A binder for this site on Rex, the bacterial redox-sensing transcriptional repressor, faced a mixed chemical problem. The target's helices presented greasy side chains close to charged and polar ones, so a partner had to cover the hydrocarbon without stranding a charge away from water.

The target sequence: MRNGAIPDIVIRRLPIYVRTLRRLAVAGVDNVSSEELATHLGVTAAQIRRDLSFFGRFGKQGKGYDVRHLIEEITRILHLDRTWDVALVGFGRLGQAIAHYRGFEEDGFRIAAIFDHNPDHIGQVVNGVVVLPDYQIESVVRESGIKIGIIAVPADAAQQVADQLIAGGVRAILNYAPVILRLPPGIWMREIDPTSALQSLTYYLEPAPVPDSVLSPGSFTTSWPGSNGGGTPGTTRS

The starting design, a helical minibinder of 74 residues: MTLRELLELVAGMTYEEAADYHDKVFARIKELRAEGRPEDDATLRALEGMLIIIALFIELKARGVTDYSFFLNN

In silico complex, binder last:
């Protein structure tokens, strides 16, 4: 299913709506007003009503929107009712974090291939996926039929990585590198700004505190490796 | 550790401190996975969420960002 009449700016907001609606569904909320949804999303209730009008008449007078029905419709519009295989290029700190973040699978994306140039990273295994040398990008992407790539390499390597992904058949790129890519016609691309990514994550992660029992007591609870000196906040006051 | 506490902690780190923290959290995730914990383990999910937050702060610090008040003022 598709709707070519939905403006791009609306499509870009839909994943945020879906994540918020899913959180409400887990909390047992069956219906939500545009005003309630607005408090979670940082947009006006009027904007929400306008965006959702593209999906037909989901709201009920006095009842708001059926949460589960909206999730189903938006998921279908975004083609997230299936799993999409993704190639991740770059297994530095950002790539490591991306590869381990389970939220992508909840959104219908599976990291099916991982590539890096660093010999210390090559051979590591993440969720059954082996980190491969980056010279294998084109062949592995082609053989696996992967259509989506994530670029998590430094800016000076990003264009070459993009070219290899496209040569292998990638049609959509998520670019975390701080550089504008030159892409042939027909390649969809979205640049991911770390500020915007953090804003999205901090909005949806509350309240998910990390239990103290899994952190090293000396490393994480009272002081930092490499922090200044003897007085930590935890030791001086409660 | 709450999300607010994590944000305050990482925002206050230097690049090198955030990098070390990332590496320790990453190593801890690998240790817990080697123990055979289920995929939906709450502790693993929390650490994986921490890892992406730390990694995004590292990207901002590498780009010279020093003002994180947007994330800390509510």
């Amino acid at each position: 299913m598709r709707n070519g009449a939905i403006p791009d700016i609306v499509i870009r907001r839909l994943p945020i709506y879906v994540r918020t609606l899913r959180r409400l569904a887990v909390a047992g909320v069956d219906n939500v007003s545009s005003e309630e949804l607005a408090t979670h999303l940082g947009v006006t209730a009027a904007q929400i009503r306008r965006d959702l009008s593209f999906f037909g008449r989901f709201g009920k007078q006095g009842k708001g929107y059926d949460v589960r029905h909206l999730i189903e419709e938006i998921t279908r519009i975004l083609h997230l009712d299936r799993t999409w295989d993704v190639a991740l290029v770059g297994f530095g700190r950002l790539g490591q974090a991306i590869a381990h973040y389970r939220g992508f699978e909840e959104d219908g994306f599976r990291i099916a291939a991982i590539f890096d140039h660093n010999p210390d990273h090559i051979g590591q295994v993440v969720n059954g996926v082996v980190v491969l040398p980056d010279y294998q990008i084109e062949s592995v992407v082609r053989e696996s039929g992967i259509k989506i790539g994530i670029i998590a390499v430094p800016a000076d390597a990003a264009q070459q990585v993009a070219d290899q992904l496209i040569a292998g058949g990638v049609r959509a790129i998520l670019n975390y590198a701080p550089v504008i890519l030159r892409l042939p016609p027909g390649i969809w691309m979205r640049e991911i700004d770390p500020t915007s990514a953090l804003q999205s994550l901090t909005y949806y992660l509350e309240p998910a505190p990390v239990p103290d029992s899994v952190l090293s007591p000396g490393s994480f609870t009272t002081s930092w490796p490499g922090s200044n000196g003897g007085g930590t906040p935890g030791t001086t006051r409660s | 550790m709450t999300l607010r506490e994590l944000l305050e902690l990482v925002a206050g780190m230097t690049y090198e401190e955030a990098a070390d923290y990332h590496d320790k959290v990453f190593a801890r995730i690998k240790e817990l996975r080697a123990e055979g914990r289920p995929e939906d383990d709450a502790t693993l999910r929390a650490l994986e969420g921490m890892l992406i937050i730390i990694a995004l702060f590292i990207e901002l610090k590498a780009r010279g960002v020093t003002d994180y008040s947007f994330f800390l003022n509510n």

All structures and binding effects here were computed, and only experiments could confirm them. Each candidate was made by editing the running best binder and was then compared with it.

## Candidate 1: Leu56Ile

Leu56, in the binder's third helix, lay against target Pro194, Ala197 and Leu198. Changing it to isoleucine was expected to hurt badly, and no reliable bound arrangement emerged. Isoleucine branches closer to the backbone, which may have spoiled the fit despite its equal size.

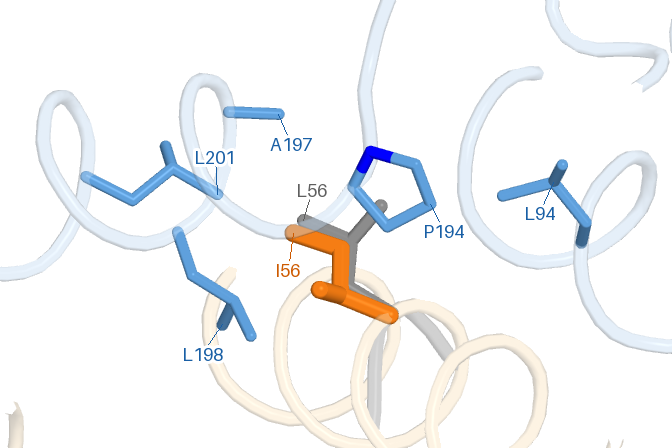
Leu56Ile laid onto the earlier pose, with the old side chain gray, the new one orange, and target Leu94, Pro194, Ala197, Leu198 and Leu201 blue. Each close-up shows one of several predicted models, with close polar atoms joined by dashes; the text counts only contacts that most of the models share.

## Candidate 2: Leu3His/Ala19Gln

Leu3, in the first helix, touched target Thr202, Leu205 and Glu206, while Ala19, in the second, touched target Arg93. Together, Leu3His/Ala19Gln was predicted to be strongly deleterious. The binder could no longer be placed with confidence. Either polar replacement might have disturbed the packing.

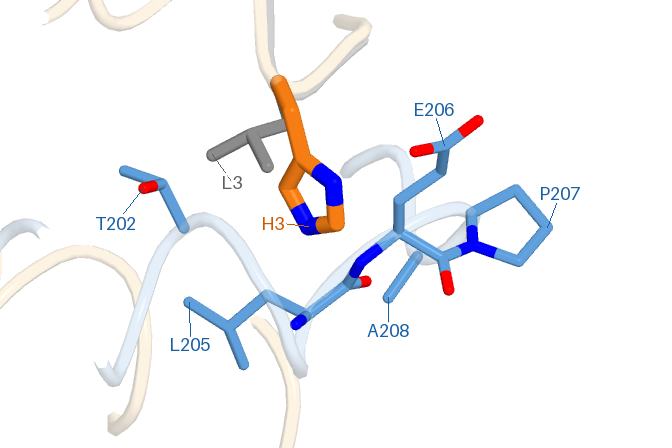
Leu3His laid onto the earlier pose, near target Thr202, Leu205 and Glu206.

## Candidate 3: Asp41Glu

Asp41, in the third helix, had no lasting contact with Rex. Lengthening it to glutamate was predicted to be neutral. The binder shifted and Glu41 formed a salt bridge with target Arg102, but binder Glu39 lost its own, and binder Leu3 lost some packing. One bridge had apparently been traded for another.

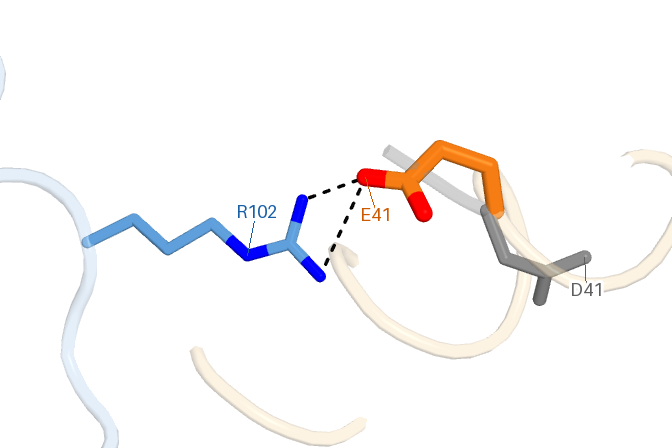
Asp41Glu beside target Arg102.

## Candidate 4: Leu56Phe

Leu56Phe put an aromatic ring where leucine met target Pro194, Ala197 and Leu198. This was expected to hurt severely, and it left the binding geometry uncertain. Taken with the isoleucine result, it suggested that this patch selected for shape as well as greasiness.

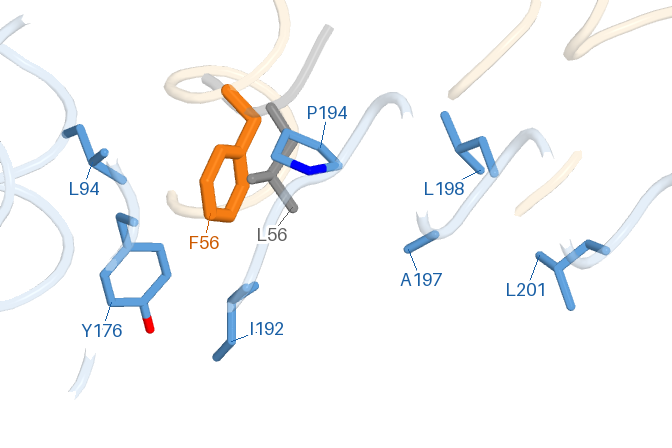
Leu56Phe among target residues including Pro194, Ala197 and Leu198.

## Candidate 5: Ile52Leu

Ile52, in the third helix, sat against target Ala97, Ile98, Tyr101 and Leu201. Leucine here was predicted to be highly beneficial, and this candidate became the running best. Leu52 kept those neighbors except Ile98, and binder Leu47 gained contact with target Val214. Leucine's greater ease in a helix may have helped this segment settle against Rex.

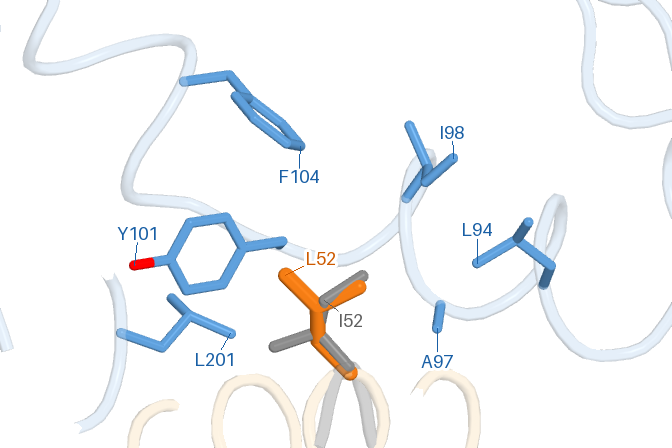
Ile52Leu with target Ala97, Ile98, Tyr101 and Leu201.

## Candidate 6: Leu52Phe

The new Leu52, touching target Ala97, Tyr101 and Leu201, was next enlarged to phenylalanine. The predicted effect was neutral, so leucine stayed. The ring also reached target Ile98 and Phe104, while binder Phe71 lost target Gln199. There seemed to be room for more bulk, but no reward for it.

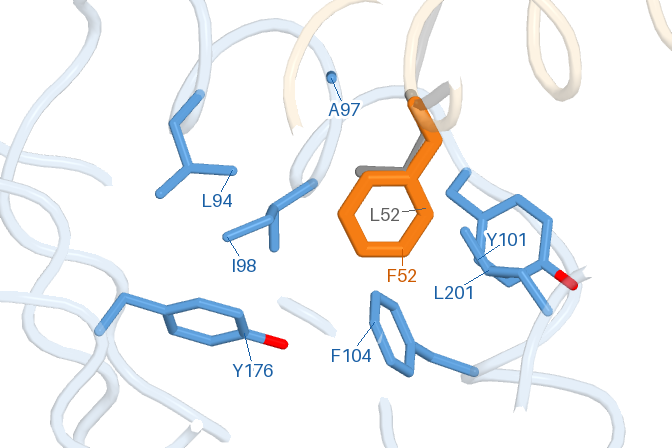
Leu52Phe with target Ala97, Ile98, Tyr101, Phe104 and Leu201.

## Candidate 7: Arg63Met

Arg63, late in the third helix, hydrogen-bonded to the backbone of target Tyr176 and rested on target Pro178 and Pro194. Methionine in its place was expected to hurt greatly. The binder moved, and Met63 retained only Pro194. Methionine can mimic arginine's hydrocarbon stem but cannot donate a side-chain hydrogen bond, a likely cause of the loss.

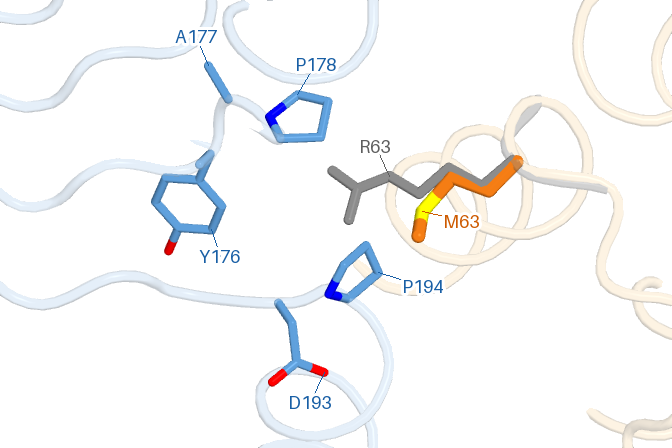
Arg63Met near target Tyr176, Pro178 and Pro194.

## Candidate 8: Leu51Asp

Leu51Asp changed a third-helix residue that covered target Ala97. The prediction was strongly deleterious, with no dependable placement of the binder. A carboxylate is costly to strip of water, and alanine's methyl group presumably offered nothing in return.

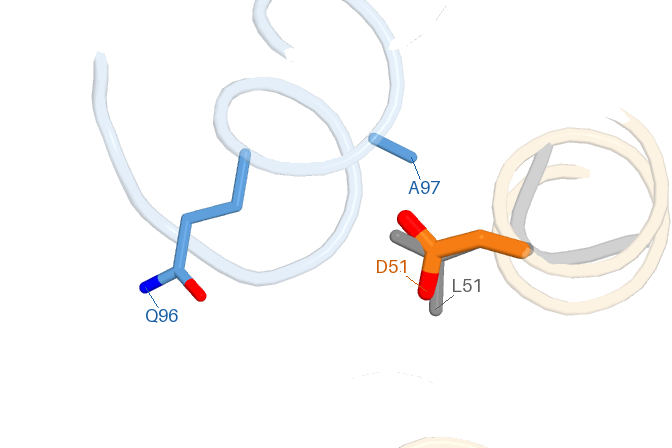
Leu51Asp beside target Gln96 and Ala97.

## Candidate 9: Glu39Phe

Glu39, early in the third helix, held target Arg102 through packing, a salt bridge and a backbone hydrogen bond. Phenylalanine was expected neither to help nor to hurt, and was not kept. Only the backbone bond survived, but binder Glu48 formed a bridge to Arg102, perhaps compensating.

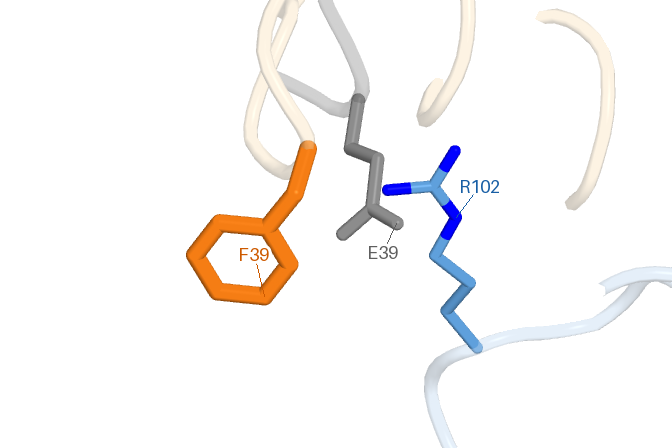
Glu39Phe beside target Arg102.

## Candidate 10: Arg33Gln/Asp41Glu

Arg33, in the second helix, hydrogen-bonded to target Asn127, whereas Asp41 had no steady partner on Rex. Arg33Gln/Asp41Glu was predicted to be beneficial, and both edits entered the running best. Gln33 only grazed target His100 and Asn127, and binder Glu41 and Glu48 bridged to target Arg102 in place of Glu39.

Removing a positive charge may have made the region more welcoming to Arg102. Asp41Glu alone had been neutral in the starting design, but Arg33Gln was never tried alone, so the credit stayed with the pair.

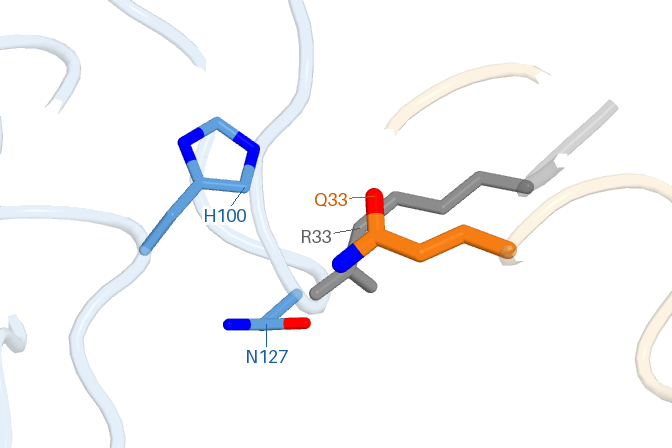
Arg33Gln with target His100 and Asn127.

## Candidate 11: Lys24Asp

Lys24, in the second helix, lay along target Phe220 and Trp224 and hydrogen-bonded to the Phe220 backbone. Reversing its charge with aspartate was predicted to be neutral, and lysine remained. Asp24 kept just the packing against Phe220, suggesting that the other contacts contributed little.

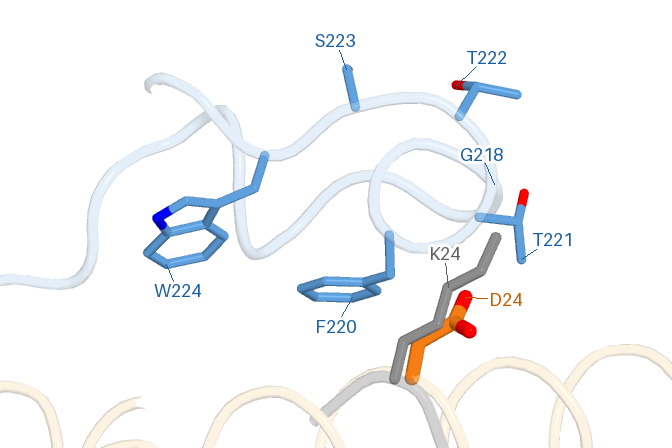
Lys24Asp near target Phe220 and Trp224.

## Candidate 12: Phe57Val

Phe57, in the third helix, pressed against target Leu198. Shrinking it to valine was expected to hurt substantially. Val57 had no stable contact, and the binder repositioned, gaining contacts through Glu48 and Leu56 while Met1 and Leu3 lost theirs with target Asp212, Leu215 and Thr202. Valine was probably too short to reach Leu198.

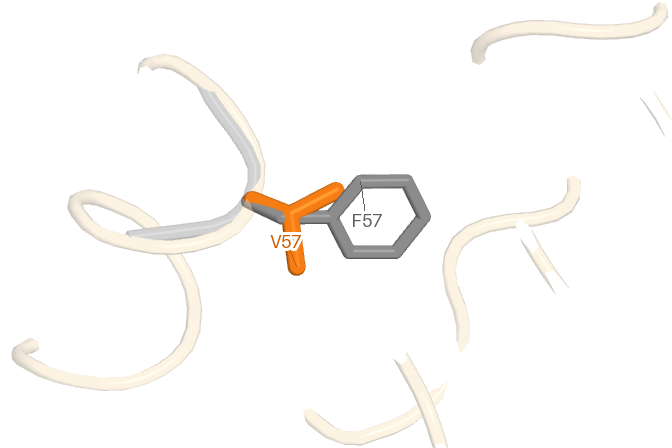
Phe57Val, with the old binder laid onto the new pose and no target residue near enough to draw.

## Candidate 13: Leu52Phe

Leu52Phe returned, now alongside Arg33Gln/Asp41Glu, with leucine still touching target Ala97, Tyr101 and Leu201. Again the prediction was neutral and leucine was retained. The ring added target Ile98 and Phe104, while binder Lys24 lost target Trp224. Touching more of this patch did not appear to improve modelled binding.

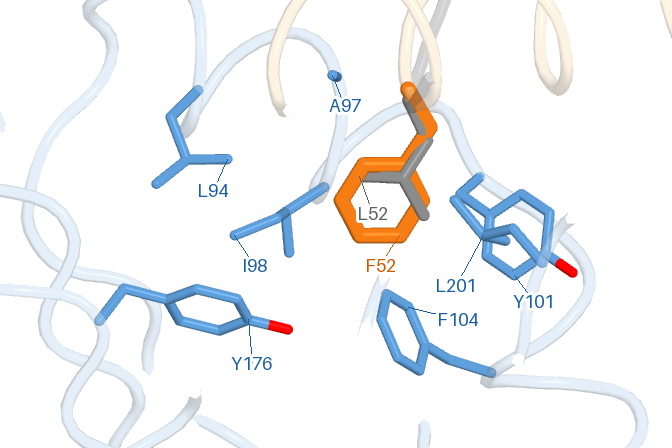
Leu52Phe amid target Ala97, Ile98, Tyr101, Phe104 and Leu201.

## Candidate 14: Ala46Leu/Leu51Val

In the third helix, Ala46 met target Val210 and Leu51 met target Ala97. Ala46Leu/Leu51Val was predicted to be deleterious and was dropped. Val51 still reached Ala97, but Leu46 found no steady partner, and the shifted binder lost contacts from Met1, His22 and Lys24 while Phe70 gained target Thr195. Crowding at 46 or valine's poorer helix preference at 51 could have been responsible.

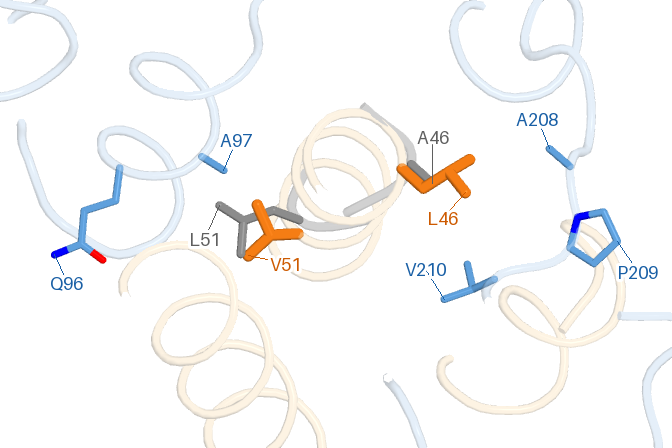
Ala46Leu/Leu51Val with target Gln96, Ala97, Pro209 and Val210.

## Candidate 15: Phe57Ile

Phe57Ile replaced the ring on target Leu198 with a side chain a little larger than valine. It was expected to hurt badly too. Ile57 made no lasting contact, and the binder shifted, again losing contacts from Met1 and Leu3. Both branched replacements seemed to lack phenylalanine's reach.

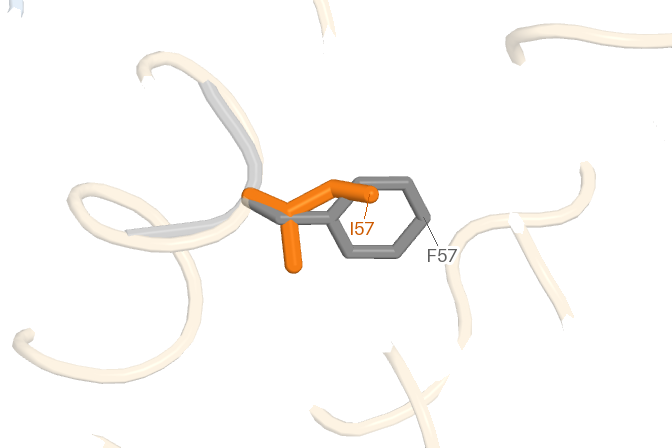
Phe57Ile, with the old binder laid onto the new pose and no target residue close enough to show.

## Candidate 16: Phe26Leu

Phe26, in the second helix, contacted target Phe91, Gln96 and His100. Trimming it to leucine was expected to help, and the edit joined the running best. Leu26 gave up Phe91 and binder His22 lost target Gln96, but binder Glu48 gained packing on target Tyr101 and a hydrogen bond to the Arg102 backbone. The smaller side chain may have let the neighboring helix seat better.

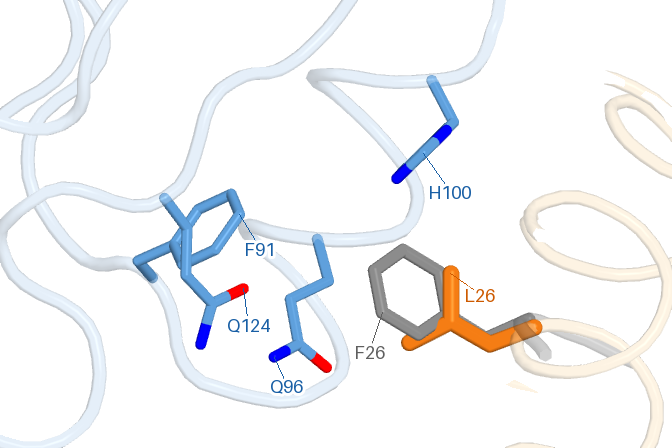
Phe26Leu with target Phe91, Gln96, His100 and Gln124.

## Candidate 17: Tyr15His

Tyr15, in the second helix, only brushed target Arg93. Histidine there was predicted to be neutral and was not adopted. The binder shifted and His15 made no steady contact, consistent with a position of little importance to the interface.

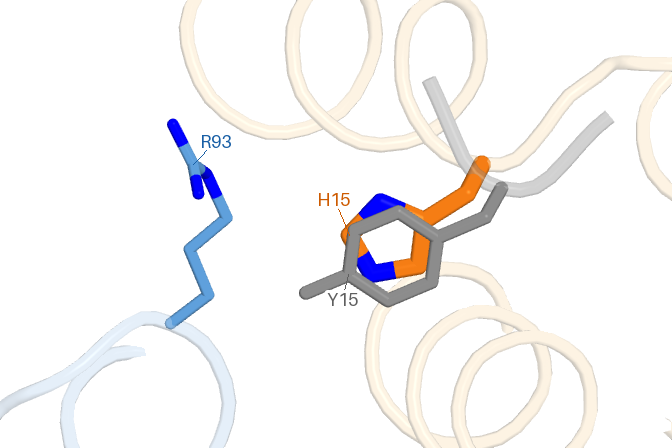
Tyr15His near target Arg93.

## What the predictions favored

The best design overall carried Phe26Leu/Arg33Gln/Asp41Glu/Ile52Leu. Together these edits were expected to help greatly relative to the start, and the interface was modelled with confidence.

Its sequence: MTLRELLELVAGMTYEEAADYHDKVLARIKELQAEGRPEDEATLRALEGMLLIIALFIELKARGVTDYSFFLNN

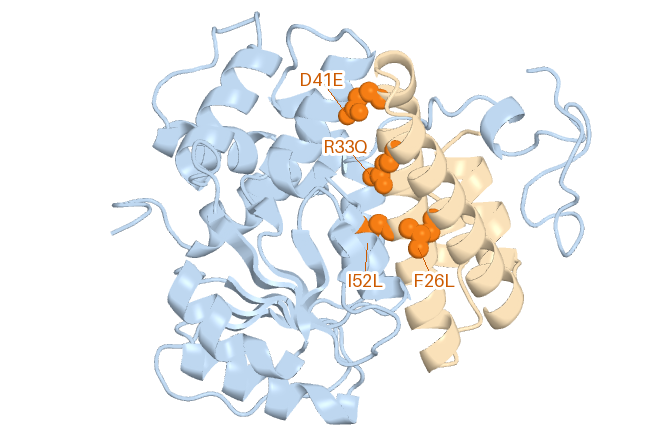
The whole final complex, with Rex pale blue, the binder pale orange and the side chains that differ from the start as orange spheres.

The predictions favored a binder whose third helix carried a closely fitted hydrophobic face. They preferred leucine at 56 against target Pro194, Ala197 and Leu198, phenylalanine at 57 against Leu198, and leucine at 51 over Ala97. At 52, leucine or phenylalanine served about equally well, and at 26 in the second helix leucine surpassed phenylalanine.

Around that face, they favored arginine at 63, able to hydrogen-bond to the target's Tyr176 backbone, and glutamine at 33 combined with glutamate at 41, with binder Glu41 and Glu48 meeting target Arg102. Positions 15, 24 and 39 tolerated the replacements tried. The changes to avoid were branching next to the backbone at 52, 56 or 57, a phenyl ring at 56, an acid at 51, methionine at 63, and the combinations Leu3His/Ala19Gln and Ala46Leu/Leu51Val.